Target, isoform 2 of Mediator of RNA polymerase II transcription subunit 20 (possibly a single domain of it): MGVTCVSQMPVAEGKSLQQTVELLTKKLEMLGAEKQGTFCVDCETYHTAASTLGSQGQAGKLMYVMHNSEYPLSCFALFENGPCLIADTNFDVLMVKLKGFFQSAKASKIETRGTRYQYCDFLVKVGTVTMGPSARGISVEVRPW

Starting design, a 63-residue minibinder: DFDEVFDIFVRFRVKNAEQREFVIEFVALLLAFSDGDGYVEVTLRFDERDGRRYVYVSFRRRR

Computed backbone of the complex, before any changes:
């Protein structure tokens, strides 16, 4: 499994977020990176009715539900101050059927979309991070292929 | 009269005993909150396959 690095890249001075992504991808291609496809990761935030879940009792714990296009058969549930559980996609069905337990938080859905590149022995993922309708930045992930 | 239907079935992959216990606690809490929805029992089954540990969770519903 090797080392994974994720970094948020600042927008270049005087450039739009789209222009910054274009510059970065151009540099990657000039270095010899080969486009391998696209990716999408989304994350929604929920309040749960569980105040005592985990080792400490607290009112209204947060839970993050993530979907990753690279793992289409999995749903990731990250509990505030708790583990990240890997479930099958029936977790979404569970949430719908037990919706009284899960209340969507006020925070907007966070989504990262972009392009996957192969550079040497590395997978490089360059994406735009959005929160609802608003673009928030650029995500760069580098890990062994 | 008591008619039971399996309605929810979810598989979790767990890394260790700590995560397994968390799933058990989570599911117990879900069941307690779902009493008004007619769910009366949860069944947990533990399995290990290909070096990976799983917890299979089924909620049973009274019709």
């Amino acid at each position: 499994m090797g080392v994974t690095c994720v970094s948020q890249m600042p927008v270049a001075e005087g450039k739009s977020l789209q222009q910054t992504v274009e510059l970065l991808t151009k540099k990657l291609e000039m270095l010899g990176a080969e486009k391998q496809g696209t990716f999408c990761v989304d994350c929604e935030t929920y309040h749960t009715a569980a105040s005592t879940l985990g080792s400490q009792g607290q009112a209204g714990k947060l839970m993050y539900v993530m979907h990753n296009s690279e793992y289409p058969l999995s749903c990731f549930a990250l509990f505030e101050n708790g583990p990240c559980l890997i479930a099958d996609t029936n977790f979404d069905v569970l949430m719908v059927k037990l919706k009284g337990f899960f209340q969507s938080a006020k925070a907007s859905k966070i989504e990262t979309r972009g392009t996957r590149y192969q550079y040497c022995d590395f997978l490089v993922k360059v994406g735009t991070v959005t929160m609802g309708p608003s673009a928030r930045g650029i995500s760069v992930e580098v890990r062994p292929w | 009269d008591f008619d039971e239907v399996f309605d929810i079935f979810v598989r979790f992959r767990v890394k260790n005993a700590e995560q397994r216990e968390f799933v058990i606690e989570f599911v117990a809490l879900l069941l307690a909150f779902s009493d008004g929805d007619g769910y009366v029992e949860v069944t947990l089954r533990f399995d290990e396959r290909d070096g990976r540990r799983y917890v299979y969770v089924s909620f049973r519903r009274r019709r």

The site combined an exposed strand edge with a largely hydrophobic surface. The binder's first strand paired with the target backbone at Ile86 and Asp88 and continued past the target helix bearing Asn90, Phe91, Leu94 and Lys97. The binder's first helix lay across target Phe79, Leu85, Leu98, Phe101 and Phe102, reaching the loop at Ala49 and Ala50. All structures and outcomes here are model predictions, plausible but not experimentally verified.

## Round 1

The starting design was the first reference. D7L+F33I+Y39L replaced binder Asp7, salt-bridged to target Lys97, along with Phe33, which lay against target Ala49 and Phe101, and Tyr39, which touched Leu98. Computed binding fell sharply, and no reliable pose emerged. Removing a charge pair and two aromatic rings together may have cost too much.

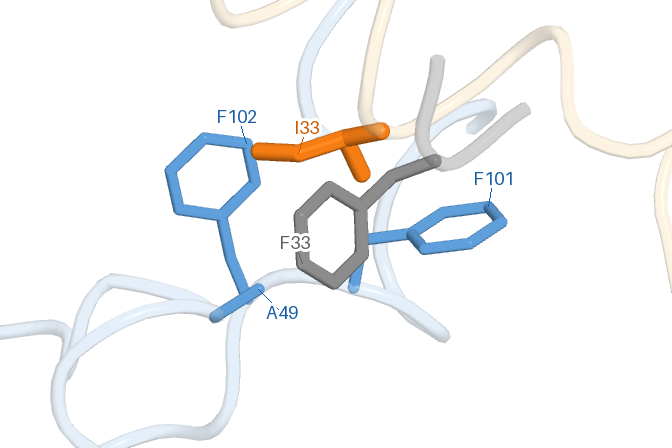
F33I beside target Ala49, Phe101 and Phe102, with the old side chain gray, the new one orange and target residues blue. The close-ups each come from a single predicted structure, whose polar contacts are dashed; only those that persist from model to model count as bonds in the text.

## Round 2

In F12Y+R13Q+F22L, binder Phe12 had rested on target Leu85, Ala87 and Phe91, Arg13 had paired with the Ile86 backbone, and Phe22 had covered Phe79, Pro83 and Leu85. The calculation strongly disfavored the variant and could not place it with confidence. A hydroxyl at 12 and a smaller side chain at 22 may both have suited this nonpolar patch poorly.

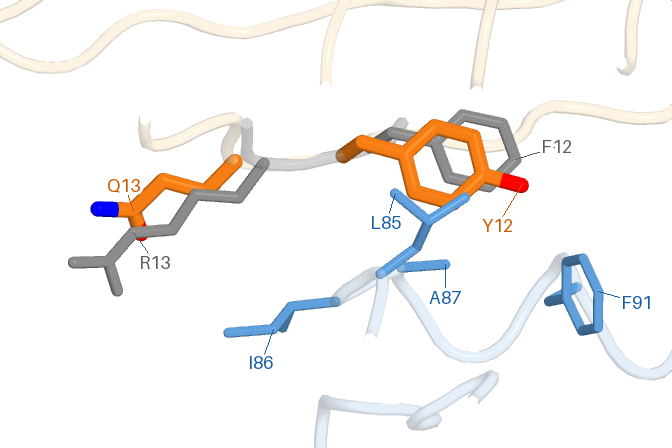
F12Y and R13Q, overlaid on the reference pose, with target Leu85, Ile86, Ala87 and Phe91.

## Round 3

D7K+I8F+F26I reversed the binder charge facing target Lys97. It also changed Ile8, which contacted target Leu94, Lys97 and Leu98, and Phe26, which sat among Phe79, Phe91 and Phe102. By the model, binding became far less likely, with no dependable pose. Repulsion between lysines or crowding by the new ring at 8 could have contributed.

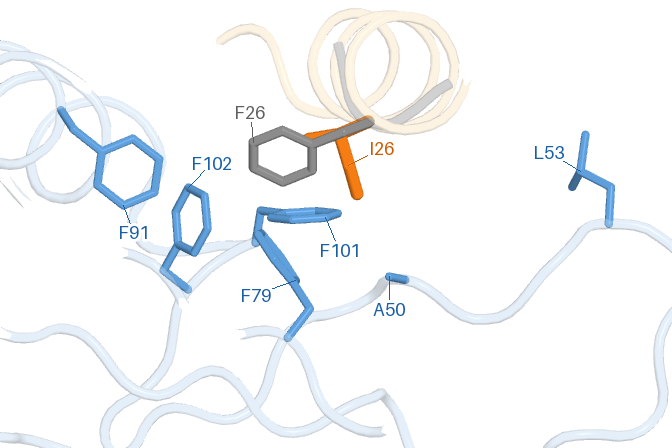
F26I among target Phe79, Phe91, Phe101 and Phe102.

## Round 4

R11Y+Q19Y+E25D altered binder Arg11, backbone-paired with target Asp88, Gln19, which touched target Pro83, and Glu25, which had no consistent partner. Computed binding dropped steeply and the placement was uncertain. The original contacts offered little explanation.

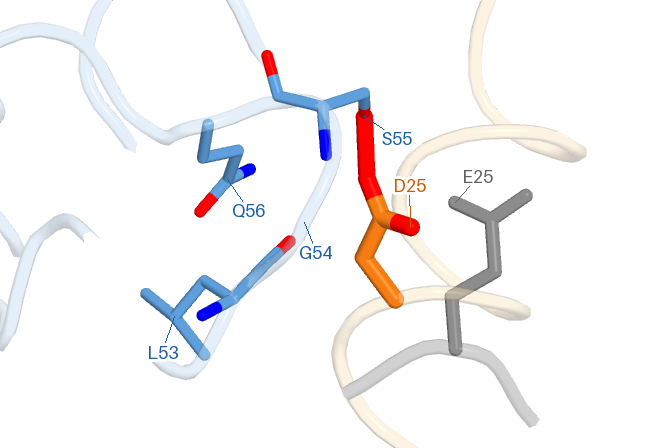
E25D near target Leu53, Gly54, Ser55 and Gln56.

## Round 5

R11V+F12W+F33L changed the binder residue paired with target Asp88 and the rings on the Leu85 and Phe101 patches. This combination was disfavored by the calculation.

Binder Val11 kept the backbone pairing and added packing against Asp88, while Trp12 and Leu33 retained their predecessors' partners. Binder Phe6 gained contact with target Lys97 and Ile8 with Val93, but Asp7 lost its salt bridge and Val23 left Leu85. The larger tryptophan may have subtly disturbed the fit.

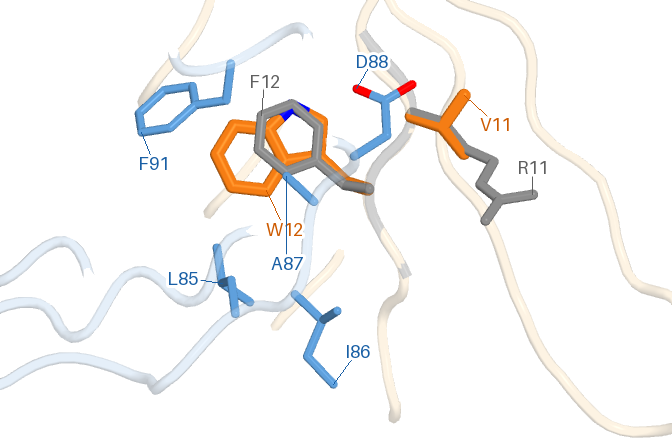
F12W and R11V along target Leu85 to Asp88, with Phe91.

## Round 6

F9L+F26G+F33P removed three binder rings: Phe9, whose backbone hydrogen-bonded to target Asn90, Phe26 in the target's aromatic cluster, and Phe33 beside Phe101. The model rated binding much less likely and found no credible pose. Glycine and proline both tend to destabilize helices, and glycine would also have left the cluster uncovered.

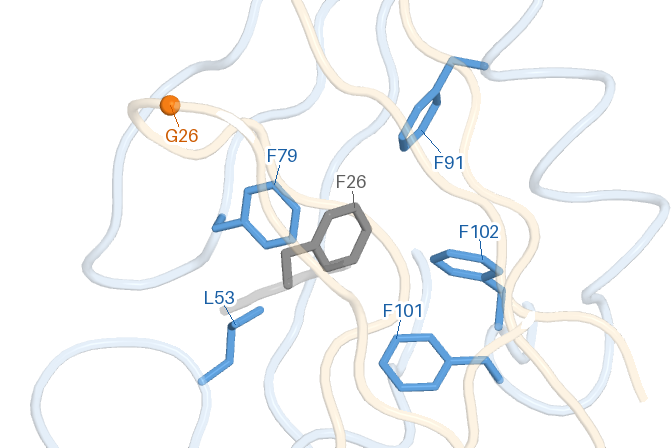
F26G, superimposed on the reference pose, with target Phe79, Phe91, Phe101 and Phe102.

## Round 7

D7E+F9P+S34Q involved the binder's salt bridge to target Lys97, its backbone bond to Asn90, and Ser34, which only grazed target Leu98. Computed binding was essentially unchanged, and the starting design remained the reference.

Binder Glu7 made no lasting contact, but Glu4 took over the salt bridge. Pro9 kept the Asn90 bond, consistent with a role for the main chain there. Gln34 reached target Leu98 as Tyr39 withdrew from it, so gains and losses seemed to balance.

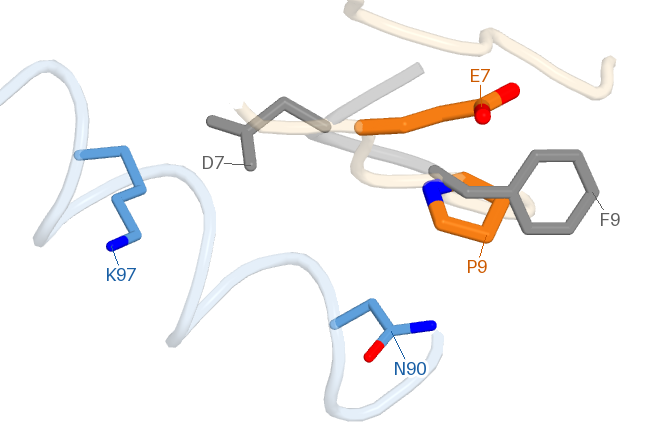
F9P and D7E beside target Asn90 and Lys97.

## Round 8

D7F+L29I+L30W replaced binder Asp7, opposite target Lys97, Leu29, which touched Ala50 and Phe101, and Leu30, which nestled among Leu94, Leu98, Phe101 and Phe102. The calculation was strongly against this variant, whose position was unresolved. Tryptophan may have been too large for the space at 30.

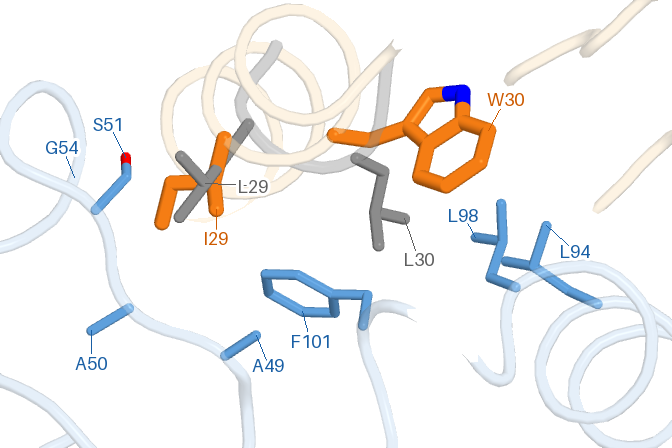
L30W and L29I with target Ala50, Leu94, Leu98 and Phe101.

## Round 9

F9A+F26L+L30I changed binder Phe9, backbone-bonded to target Asn90, and the helix residues Phe26 and Leu30, which together covered target Phe79, Phe91, Leu94, Leu98, Phe101 and Phe102. Computed binding went up, and the variant became the reference.

Binder Ala9 preserved the Asn90 bond. Leu26 kept target Phe79 but exchanged Phe91 and Phe102 for Leu53 and Phe101, while Ile30 retained Leu98, Phe101 and Phe102. Binder Glu25 gained a hydrogen bond to the target Gly54 backbone, Phe6 met Lys97, and Ile8 traded Leu94 for Val93. The Asp7 salt bridge disappeared, so it was evidently dispensable. A smaller hydrophobic residue at 26 may have let the helix and target loop draw together, although no substitution was tested alone.

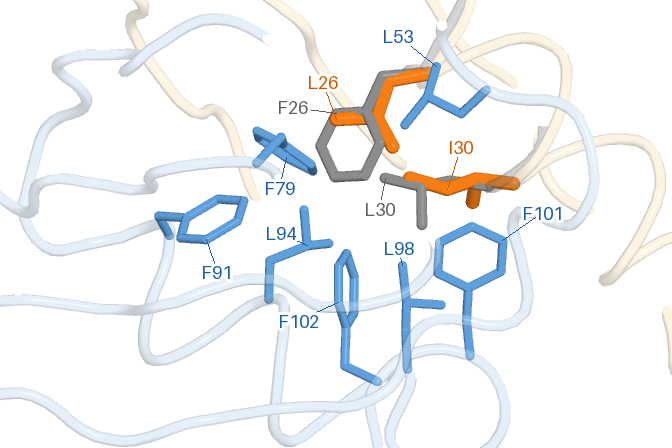
L30I and F26L against target Leu53, Phe79, Leu98, Phe101 and Phe102.

## Round 10

F22I+L26F+I30S altered binder Phe22, which now spanned target Leu53, Gly54, Phe79, Pro83 and Leu85, together with Leu26 and Ile30 around target Phe101. By the model, the result was far less likely to bind.

Binder Ile22 held only Pro83 and Leu85, and Ser30 scarcely reached Leu98, Phe101 or Phe102. The restored Phe26 packed widely, on target Phe79, Leu85, Phe91, Leu94 and Phe102, but apparently could not offset the thinner hydrophobic cover on either side.

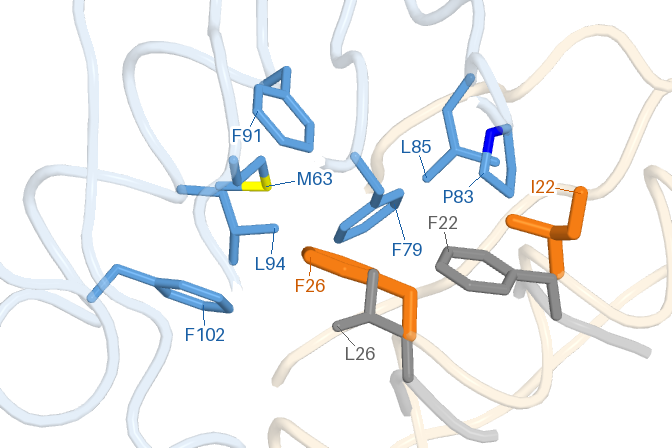
L26F and F22I with target Phe79, Pro83, Leu85, Phe91 and Phe102.

## Round 11

F12W+L29Y+I30R replaced binder Phe12 on the target's Leu85 patch, Leu29 against Ala50, Leu53 and Phe101, and Ile30 against Leu98, Phe101 and Phe102. Computed binding declined greatly, without a trustworthy pose. All three side chains grew, and arginine probably brought an unpaired charge into nonpolar surroundings.

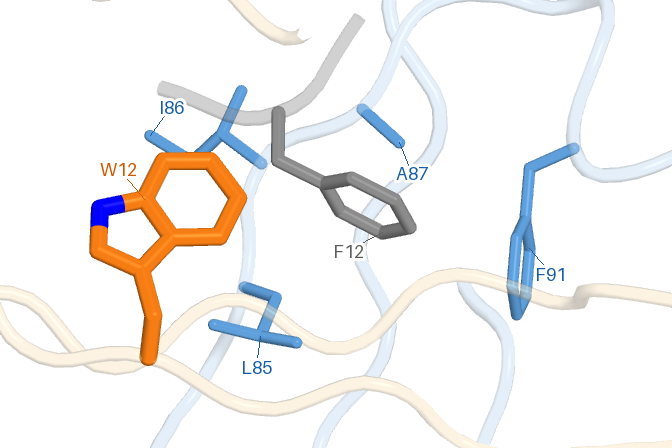
F12W, laid onto the reference pose, with target Leu85, Ala87 and Phe91.

## Round 12

In V23A+L26F+F33Y, binder Val23 had touched target Leu85, Leu26 had met Leu53, Phe79 and Phe101, and Phe33 had covered Ala49, Gly100 and Phe101. The variant was heavily disfavored by the calculation, and its docking was unreliable. Shortening Val23 may have opened a gap, while the ring at 26 may have undone the packing near Leu53.

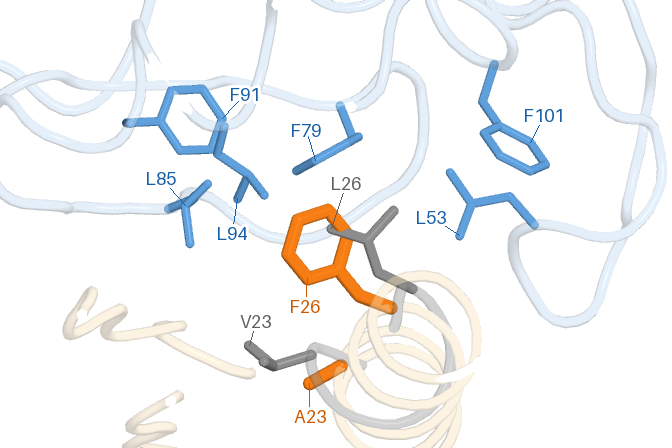
L26F and V23A with target Leu53, Phe79, Leu85 and Phe101.

## Round 13

R13L+L29A+F33Y changed binder Arg13, backbone-paired with target Ile86, and Leu29 and Phe33, which both lay against target Phe101 and the Ala49 to Leu53 loop. The calculation favored this variant, which became the reference.

Binder Leu13 kept the pairing and added nonpolar packing on Ile86. Ala29 gave up Leu53 but still met Ala50 and Phe101. Tyr33 retained the old ring's contacts and hydrogen-bonded to the target Gly100 backbone. These additions plausibly outweighed the loss of binder Gln19's contact with Pro83. Tyr33 had also been present in round 12, so it did not guarantee a gain.

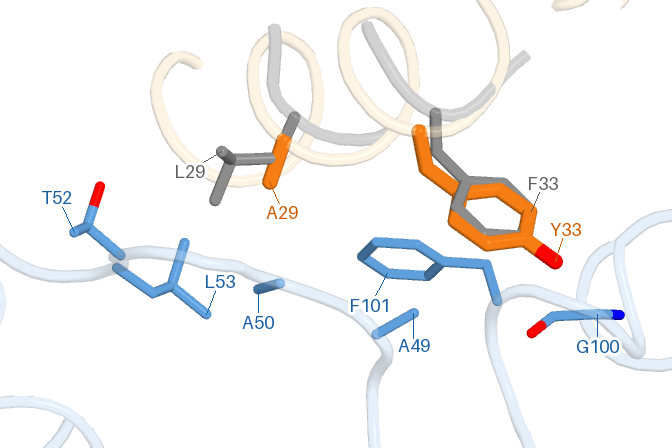
L29A and F33Y with target Ala49, Ala50, Leu53, Gly100 and Phe101.

## Round 14

I8F+F12E+F59Y replaced binder Ile8, then against target Val93 and Lys97, Phe12, against Leu85, Ala87 and Phe91, and the third-strand residue Phe59, against target Leu94. Computed binding went down markedly, leaving no convincing pose. Burying a carboxylate in the hydrophobic patch at 12 was a likely cost.

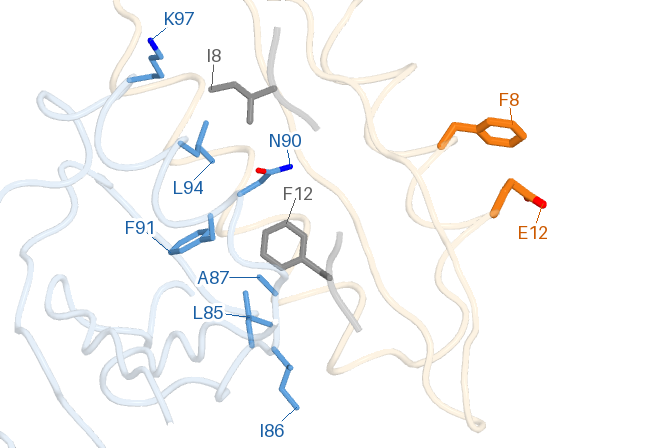
F12E and I8F, overlaid on the reference pose, with target Leu85, Ala87, Phe91, Leu94 and Lys97.

## Round 15

F6Q+E25K+A29S altered binder Phe6, which leaned on target Lys97, Glu25, hydrogen-bonded to the Gly54 backbone, and Ala29, beside Ala50 and Phe101. The model judged binding less likely.

Binder Ser29 kept its packing and added a hydrogen bond to target Thr52. However, Gln6 only brushed Lys97, the binder's Glu4 salt bridge to that lysine broke, and both Lys25 and Phe22 lost contact with Gly54. Loosening at these two edges of the site probably outweighed the new bond.

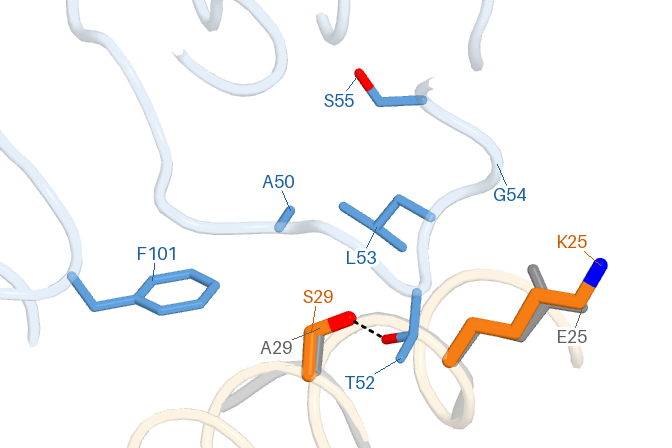
A29S and E25K with target Ala50, Thr52, Leu53, Gly54 and Phe101.

## Round 16

E4R+V10A+L26R changed binder Glu4, salt-bridged to target Lys97, Val10, which contacted Asn90, Phe91 and Leu94, and Leu26, among Leu53, Phe79 and Phe101. The calculation strongly disfavored the set and settled on no clear pose. Charge repulsion at 4, a cavity at 10 and a buried charge at 26 were all possible causes.

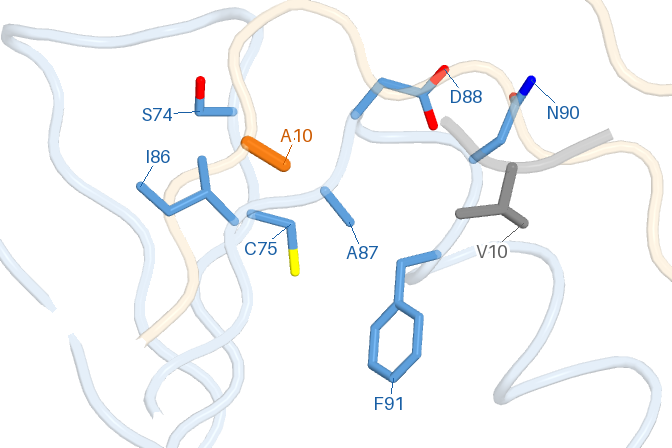
V10A, superimposed on the reference pose, with target Ala87, Asp88, Asn90 and Phe91.

## Round 17

E4R+R11M+Q19R replaced the binder glutamate facing target Lys97, the arginine paired with Asp88, and Gln19, now only marginally in contact with target Pro83 to Leu85. Binding was far less likely by the model, and the pose was indeterminate. As in round 16, arginine at 4 may have repelled Lys97.

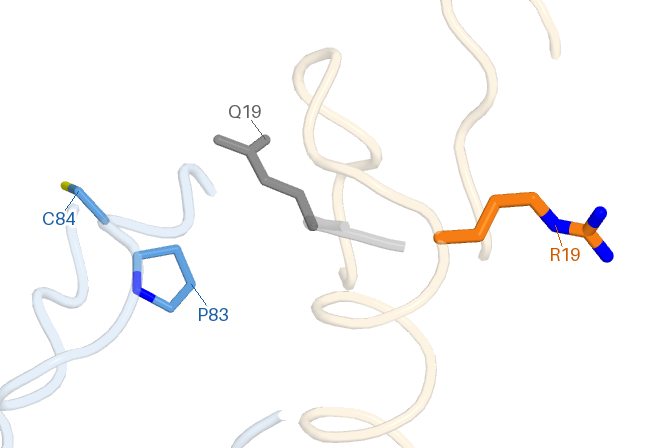
Q19R, laid onto the reference pose, near target Pro83 and Cys84.

## Round 18

I8E+R11K+E25I changed binder Ile8 on target Val93 and Lys97, Arg11 opposite Asp88, and Glu25 at Gly54. Computed binding fell substantially, with no well-defined complex. Glutamate was probably a poor partner for Val93, and an isoleucine side chain could not have hydrogen-bonded to Gly54.

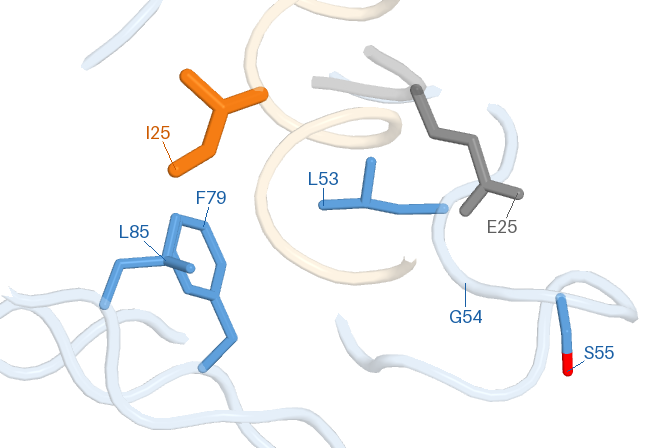
E25I, overlaid on the reference pose, with target Leu53, Gly54 and Ser55.

## Final design and site preferences

The best design came from round 13 and carried F9A+R13L+F26L+L29A+L30I+F33Y. Its computed binding was far above that of the starting design, and its interface was predicted with confidence.

Final sequence: DFDEVFDIAVRFLVKNAEQREFVIELVAAILAYSDGDGYVEVTLRFDERDGRRYVYVSFRRRR

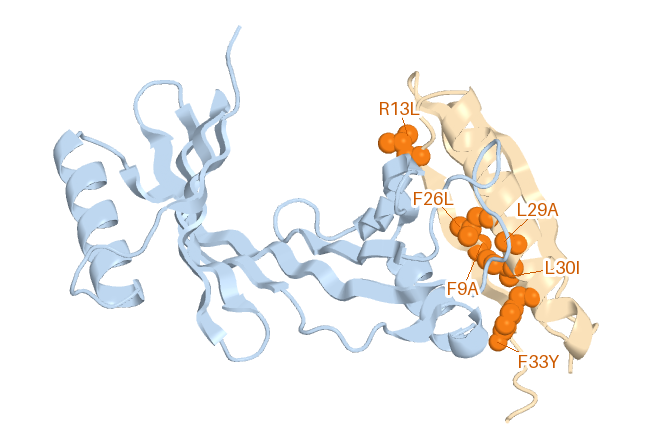
The final complex, with the target pale blue, the binder pale orange and side chains that differ from the start as orange spheres.

Because substitutions always came in groups, preferences at single positions remained inferences. The predictions favored a binder strand paired through positions 11 and 13 with target Asp88 and Ile86, with leucine at 13 adding packing. Binder Ile8, Val10 and Phe12 supplied hydrophobic cover from target Leu85 to Lys97, while position 9 needed little side chain. Target Lys97 was suited by a nearby acid and ring, here binder Glu4 and Phe6.

On the binder helix, the predictions favored Phe22 and Val23 over target Leu85, medium-sized aliphatic residues at 26 and 30 around Phe101, and a small alanine at 29. Glu25 and Tyr33 provided hydrogen bonds to the target backbone at Gly54 and Gly100.

The model disfavored variants with charged or polar residues at binder positions 12, 26 or 30, extra bulk at 8, 12, 29 or 30, positive charge facing target Lys97, or glycine or proline in the contact helix. Every variant that replaced binder Arg11, Phe12 or Phe22 was also predicted to bind less well.